The target is a salivary secreted peptide from Ditrysia.

Target sequence: MRAFTVLLIACLLSACSAQSHDLSLGQLTYRDIVLYKINEYKYGFPFIVRTSEIEYPEPGQQNFAYISAIYVKDHYTDGNGGYPIVKSGGVGQKFVKLKLKSQRGHGFNFTVTIYGKY

Starting binder sequence: DPEKELEEKEDQLDDIFNQFPDETLERFLQLLNQGKADEALEILKKLREDNKDNEIIARGFQMSIEKLKEAPEEEVPGFLEKVVMYFLAILMQ

This is the structural model for those sequences.
């Protein structure tokens, strides 16, 4: 078994172990701007599902821009990251409500970026 | 339905722990992992006092305080799992 073959197997194992739970909704359009960006982190605890709720616009505020795209970056790469869920609104709307939900016994670390234009 | 009842209790347990300040829970875990039971006890006492108006939560922390005082030194780093189990036991009553 040559060193190339061992290296190829190691590369395949590394690629199989890299897992993220990103969410990409919609598509960027010409002159879209970042309407909203937030980092949302929860530490993991045994047997517990962690959650965060994200509302854009924030309660009591108004947004007049239509949402073109929503990107959620999962910073975990080991498959233990949570899952973003759209609860209401989203692309084509002027609002969105997201839920970030961990796997049981794990936390999460997401960056949510919302794009659109007036 | 026993499966549905357990799921509801797990959801209730999740709701309980998601209301505590993340920084407080992280410090509690760090102190436990360092074997610093006396300092971890002070965090439990603060959590009990801050939640004294919720009977389930106050009972959960009270039981955790009593059990941590009794815990052998080697059981301190893993104690957070026991705290979660005490709360589940109270919810299952």
């Amino acid at each position: 078994m040559r060193a190339f073959t061992v290296l190829l197997i190691a590369c395949l194992l590394s690629a199989c172990s890299a897992q993220s739970h990103d969410l990409s909704l919609g598509q960027l359009t010409y002159r879209d701007i970042v309407l909203y960006k937030i980092n949302e982190y929860k530490y993991g605890f045994p047997f517990i599902v962690r959650t965060s709720e994200i509302e854009y616009p924030e309660p009591g505020q108004q947004n007049f821009a239509y949402i073109s795209a929503i990107y959620v970056k999962d910073h975990y790469t080991d498959g233990n990251g949570g899952y973003p869920i759209v609860k209401s609104g989203g692309v084509g709307q002027k609002f969105v409500k997201l839920k970030l939900k961990s796997q049981r016994g794990h936390g999460f670390n997401f960056t949510v970026t919302i794009y659109g234009k007036y | 339905d026993p499966e549905k009842e357990l799921e509801e209790k797990e959801d209730q347990l999740d709701d309980i722990f998601n209301q505590f300040p993340d920084e407080t829970l992280e410090r509690f875990l760090q102190l436990l992992n360092q074997g610093k039971a006396d300092e971890a006890l002070e965090i439990l006492k603060k959590l009990r006092e801050d939640n004294k108006d919720n009977e389930i939560i106050a009972r959960g922390f009270q039981m955790s305080i009593e059990k941590l005082k009794e815990a052998p030194e080697e059981e301190v780093p893993g104690f957070l799992e026991k705290v979660v189990m005490y709360f589940l036991a109270i919810l299952m009553q």

All structures and binding effects described here are computed predictions, and none has been checked by experiment.

Round 1 makes the change V84F in helix 5 of the binder, where the valine rests against the target's F47 and I48. Predicted binding stays about the same, so the starting design remains the parent sequence, the best design so far on which each change is made. The phenylalanine touches the same target residues. Elsewhere, binder E26 picks up target F45, while binder L13 and E81 lose touch with target I48 and P46, respectively. The site seems to accept a larger hydrophobic group without rewarding it.

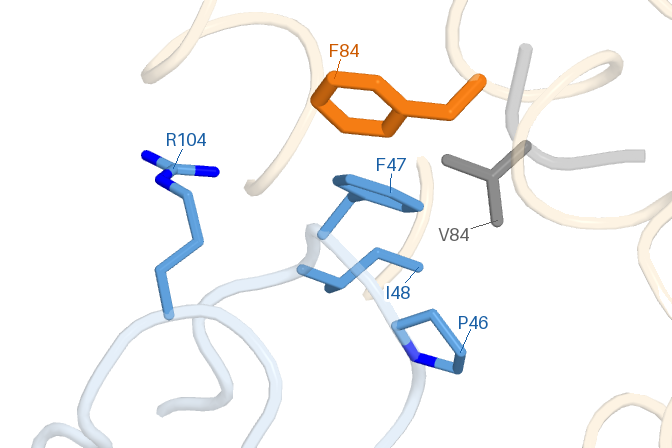
V84F near target P46, F47, I48 and R104, with the old side chain in gray, the new one in orange and target residues in blue. Each close-up shows one of several predicted models, with close polar atoms joined by dashes; a bond that most other predictions lack is treated as absent in the text.

Round 2 tries D14N in helix 1. The aspartate lies against target V49, hydrogen bonds to its backbone and forms a salt bridge with target R104. The change is predicted to weaken binding and is set aside. The variant cannot be placed reliably on the target, so its contacts are unknown. Asparagine has nearly the shape of aspartate but no charge, which suggests that the charge matters here.

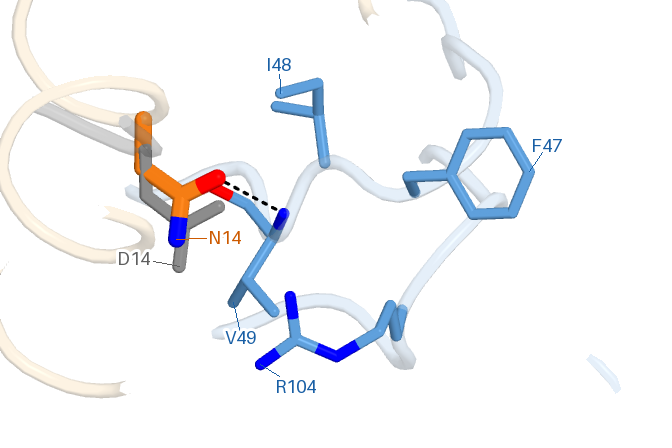
D14N with target F47, I48, V49 and R104.

In round 3, E81V replaces a helix 5 glutamate that touches target P46 and F47. There is no appreciable change in predicted binding, and the parent sequence stands. The valine still meets P46 but not F47, and binder V84 loses contact with target I48. Any benefit from a more hydrophobic side chain may be offset by its shorter reach.

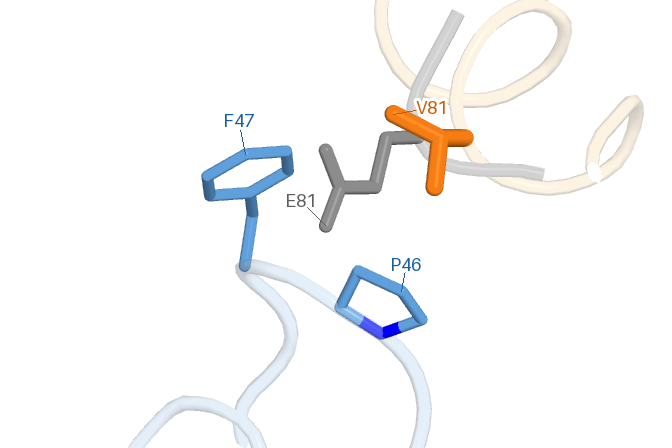
E81V beside target P46 and F47.

Round 4 turns to helix 2 with L25F, at a leucine that leans on target F45. The prediction is essentially unchanged, and leucine stays. The new ring also contacts F45, as binder F17 now does, and binder D22 adds a hydrogen bond to the backbone of target Y43. Extra contacts in a model do not necessarily add up to a better design.

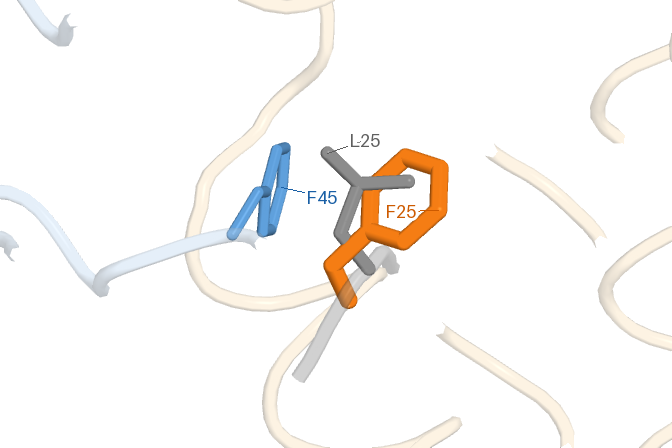
L25F next to target F45.

Round 5 introduces L13P in helix 1, where the leucine sits against target I48. The result is a large predicted loss, and the change is dropped. No dependable bound arrangement emerges. Proline lacks the backbone amide hydrogen that a helix uses for hydrogen bonding, so it probably distorts the helix that also carries binder D14, F17 and N18, besides removing the leucine's own contact.

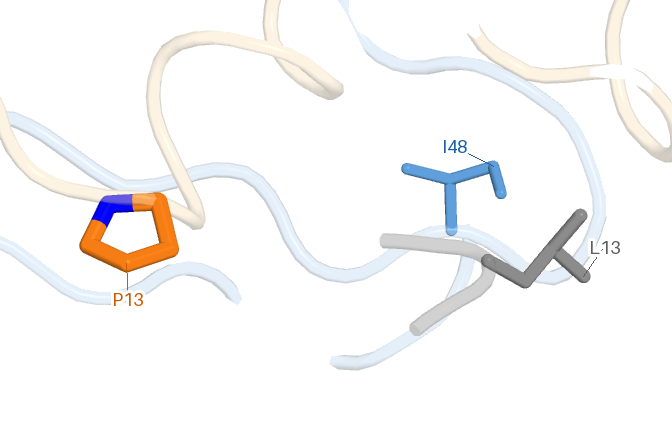
L13P, overlaid on the parent sequence's pose, with target I48.

Round 6 tests D14V, replacing the aspartate that engages the target's V49 backbone and R104. Binding is predicted to weaken, so aspartate is retained. Valine touches V49 but makes neither the hydrogen bond nor the salt bridge, and the binder shifts on the target. Binder L29 moves from target Y43 to P46 and binder E26 gains target F45, while binder L13 and L80 separate from target I48 and F45, respectively. The aspartate's polar contacts may help hold the whole interface in register.

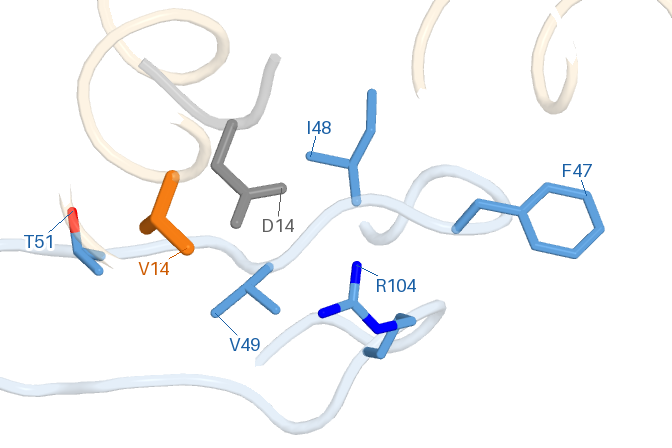
D14V among target F47, I48, V49, T51 and R104.

In round 7, D14E lengthens the same side chain, the partner of target V49 and R104, by one methylene group. This gives a predicted loss and is not kept. The model leaves the binder's placement too uncertain to read contacts from. Since glutamate is also negative, charge alone appears insufficient, and the carboxylate probably has to sit at the distance aspartate provides.

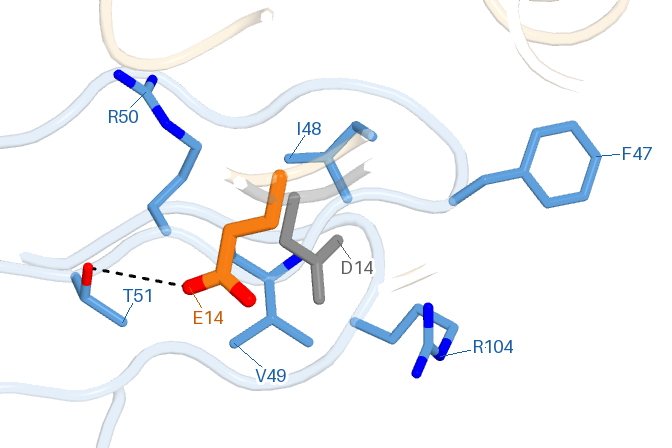
D14E with target F47, I48, V49, R50, T51 and R104.

Round 8 makes L29I in helix 2, where the leucine contacts target Y43. Predicted binding holds level, leaving the parent sequence as it is. Isoleucine touches both Y43 and F45 of the target, but rearranging the branches of a similarly sized hydrocarbon seems to offer these rings little that is new.

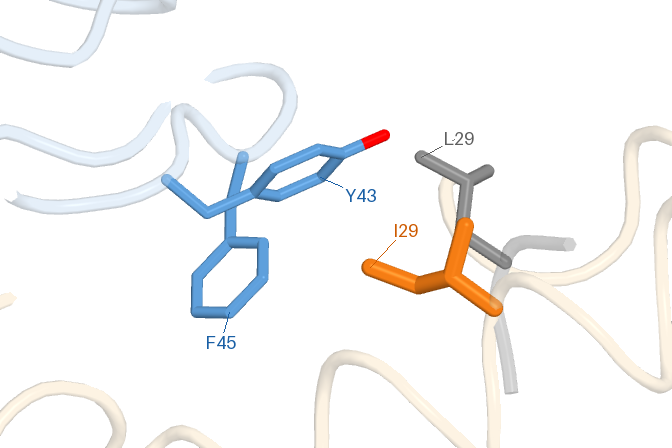
L29I beside target Y43 and F45.

Round 9 brings E10M to helix 1. The glutamate lies against target R104, without a modeled salt bridge. The change is predicted to strengthen binding, and this variant becomes the parent sequence. Methionine lies against the same arginine, so the contacts alone do not explain the gain. One possibility is that a flexible, nonpolar side chain fits better along the arginine's hydrocarbon stem, while binder D14 already pairs with its charge.

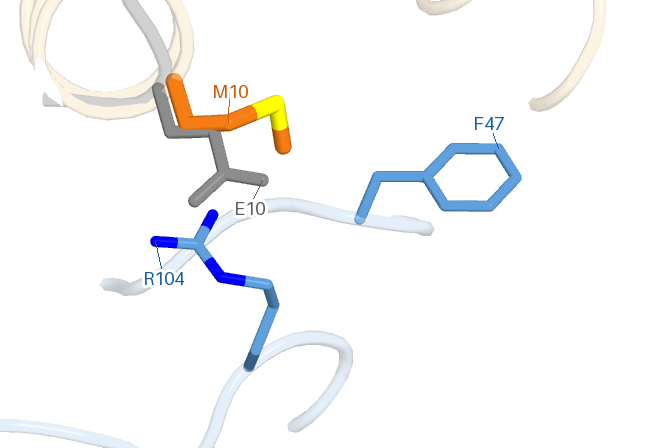
E10M near target F47 and R104.

Round 10 applies D14N with M10 now in place, the aspartate still bonding to target V49 and R104. The outcome is a predicted loss, and D14 stays. This time the contacts can be read: asparagine keeps both the packing against V49 and the hydrogen bond to its backbone, but the salt bridge to R104 is gone. That points fairly directly to the charge pair as a contributor.

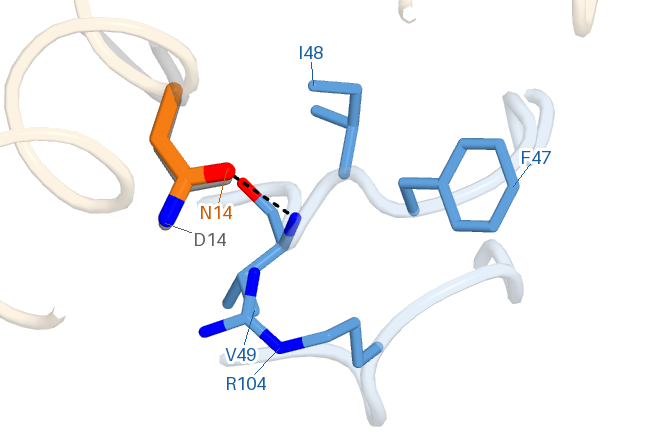
D14N with target F47, I48, V49 and R104 around it.

In round 11, D22R reverses a charge in helix 2. The aspartate rests on target K42 and forms salt bridges with target K42 and R50. Predicted binding falls sharply, and the change is discarded. The arginine gives up those partners and touches target Y41, while binder N18 gains a hydrogen bond to K42. The likely cost is that a positive group now sits near basic residues that formerly attracted this position.

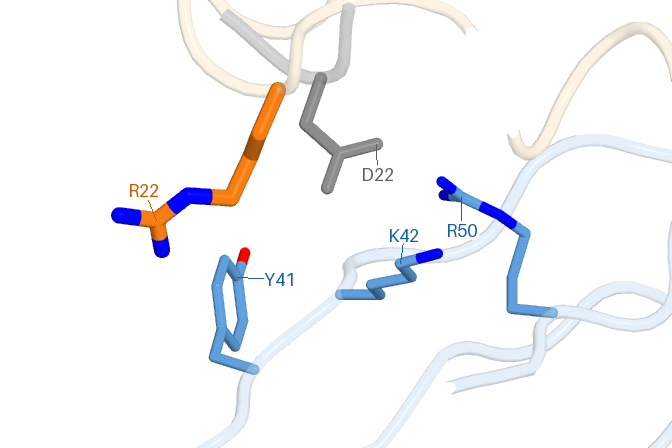
D22R with target Y41, K42 and R50.

Round 12 reverses another helix 2 charge with E26K, at a glutamate that touches target Y43. The predicted effect is neutral, and the parent sequence keeps its glutamate. Lysine touches Y43 as well, although binder D22 loses its contact and salt bridge with target K42. Position 26 seems to supply a long side chain for the tyrosine to rest on, with the sign of its charge mattering little.

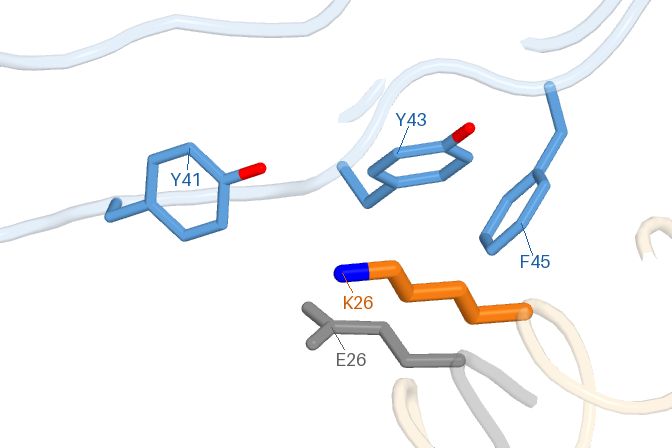
E26K near target Y41, Y43 and F45.

Round 13 tries M10S, shortening the methionine that lies along target R104. It is predicted to weaken binding, so methionine remains. Serine only grazes the arginine. Taken with round 9, this suggests that position 10 benefits from a side chain that is both nonpolar and long enough to cover part of R104.

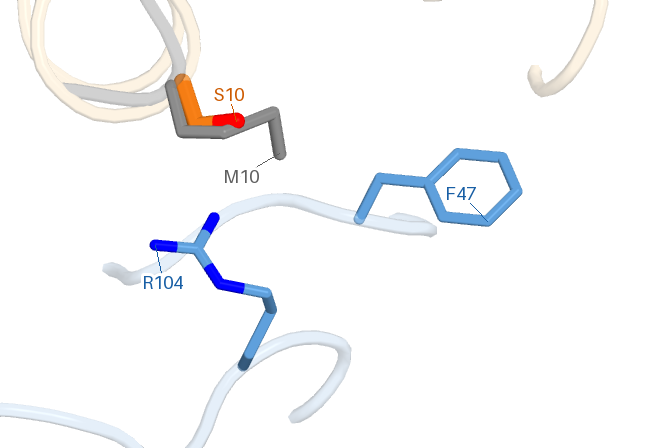
M10S with target F47 and R104.

Round 14 makes L80A in helix 5, trimming a leucine that contacts target F45 and P46. A large predicted gain follows, and A80 joins M10 in the parent sequence. The alanine touches P46, while binder F17 and F28 now both meet target F45. Binder D22 trades its salt bridge with target K42 for a hydrogen bond to the backbone of target Y43. A plausible reading is that the leucine was in the way, and that removing its bulk lets F45 settle among the binder's aromatic rings.

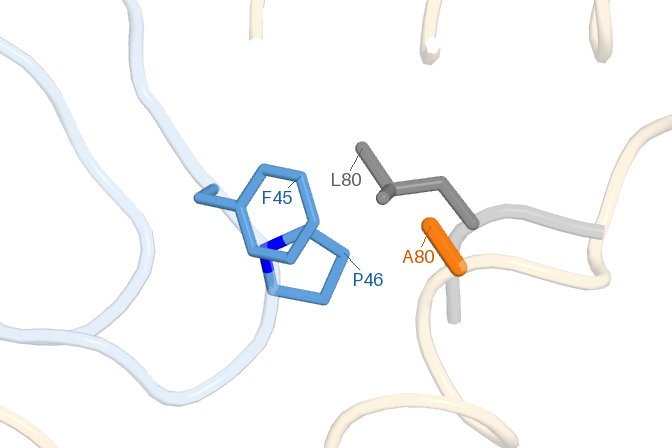
L80A beside target F45 and P46.

In round 15 the change is V84E, at a valine that now contacts target F45, F47 and I48. Binding is predicted to weaken greatly, and valine is kept. Glutamate touches all of these plus target P46, which binder L29 also reaches, while binder M85 loses target F47. Burying a carboxylate among nonpolar groups probably strips it of water without supplying a partner. That would explain why this position tolerates phenylalanine in round 1 but not a charge.

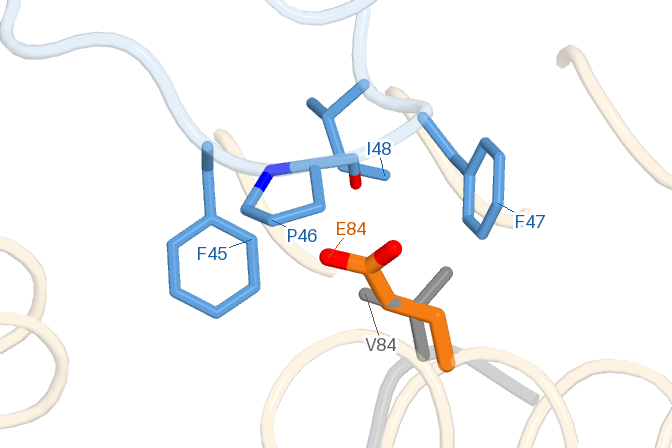
V84E among target F45, P46, F47 and I48.

Round 16 tests D14I, at the aspartate that bonds to the target's V49 backbone and pairs with its R104. The predicted loss is large, and the parent sequence is unchanged. Isoleucine lies against target I48 and V49 but can make neither polar interaction. Binder D22 returns from the target's Y43 backbone to a salt bridge with K42, and binder E26 hydrogen bonds to target Y41. As with valine, hydrophobic contact seems a poor substitute for a well-placed carboxylate.

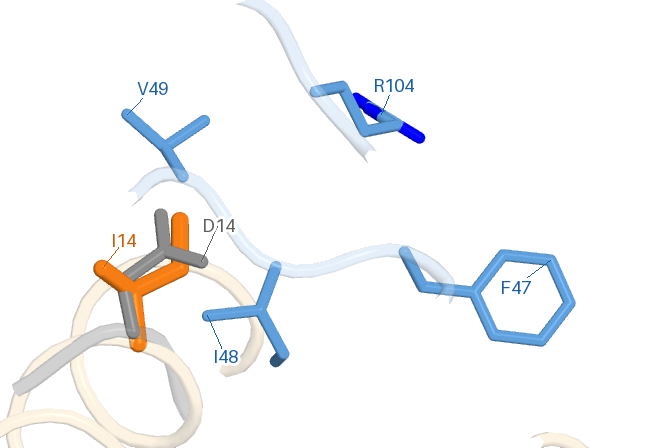
D14I with target F47, I48, V49 and R104.

Round 17 introduces L29H, where the leucine now touches target Y43 and F45. This yields a predicted gain, and H29 is carried forward with M10 and A80. Histidine preserves those contacts, extends to target P46 and forms a hydrogen bond with Y43. Its flat ring can pack while also offering a polar nitrogen, which neither leucine nor the isoleucine of round 8 can do, and this may account for the improvement.

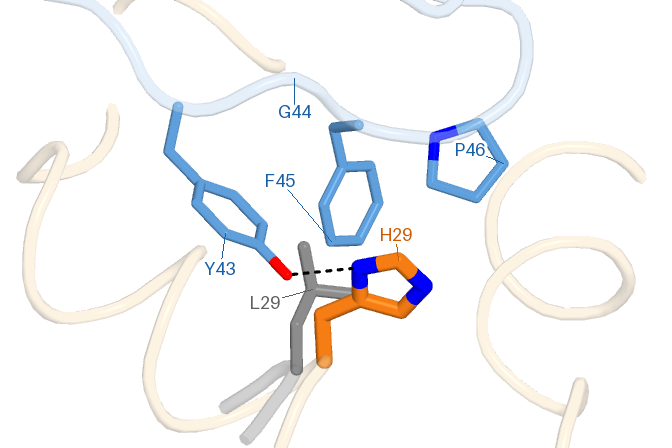
L29H near target Y43, G44, F45 and P46.

Round 18 makes F17K in helix 1, replacing a ring that sits against target F45 and I48. The change is predicted to weaken binding severely and is not adopted. The modeling settles on no trustworthy complex, so there are no new contacts to examine. Most likely, lysine removes a broad nonpolar surface and puts a charge where the target presents hydrophobic side chains.

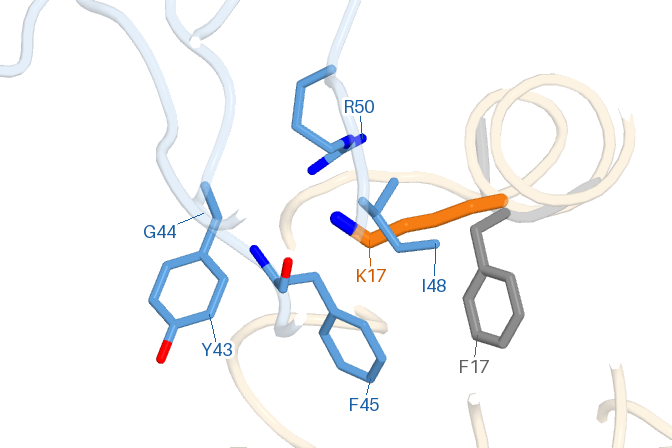
F17K, overlaid on the parent sequence's pose, with target Y43, G44, F45, I48 and R50.

The best design of the series is E10M/L29H/L80A. It shows a large predicted gain over the starting binder, and its interface is modeled with confidence.

Final binder sequence: DPEKELEEKMDQLDDIFNQFPDETLERFHQLLNQGKADEALEILKKLREDNKDNEIIARGFQMSIEKLKEAPEEEVPGFAEKVVMYFLAILMQ

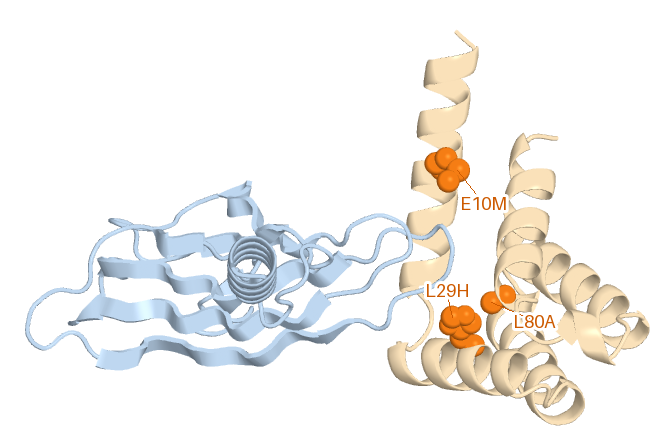
The whole final complex, with the target in pale blue, the binder in pale orange and the side chains changed by E10M/L29H/L80A as orange spheres.

The predictions favor a binder that gives the target's loop from Y43 to I48 a largely nonpolar surface with room to settle. Binder L13, F17, L25, F28, V84 and M85 supply that surface around target F45, F47 and I48. Position 80 does better with alanine than with leucine, and position 29 with a histidine that can both pack on the loop and hydrogen bond to target Y43. Larger rings at binder positions 25 and 84, lysine at 26 and valine at 81 are tolerated without predicted benefit.

Around this patch, the models favor polar groups matched to the target's backbone and basic residues. Binder position 14 calls for aspartate, whose length and charge suit target V49 and R104, with a long nonpolar side chain such as methionine at position 10 alongside that arginine. Binder D22 pairs with target R50, while its salt bridge to K42 appears dispensable. Binder N18 hydrogen bonds to target R50 and the backbone of V49 and T51, though no round tests it. The changes to avoid, by these predictions, are asparagine, glutamate or a branched hydrophobic residue at binder position 14, a short serine at 10, proline at 13, a positive charge at 22, and charged side chains at the hydrophobic positions 17 and 84.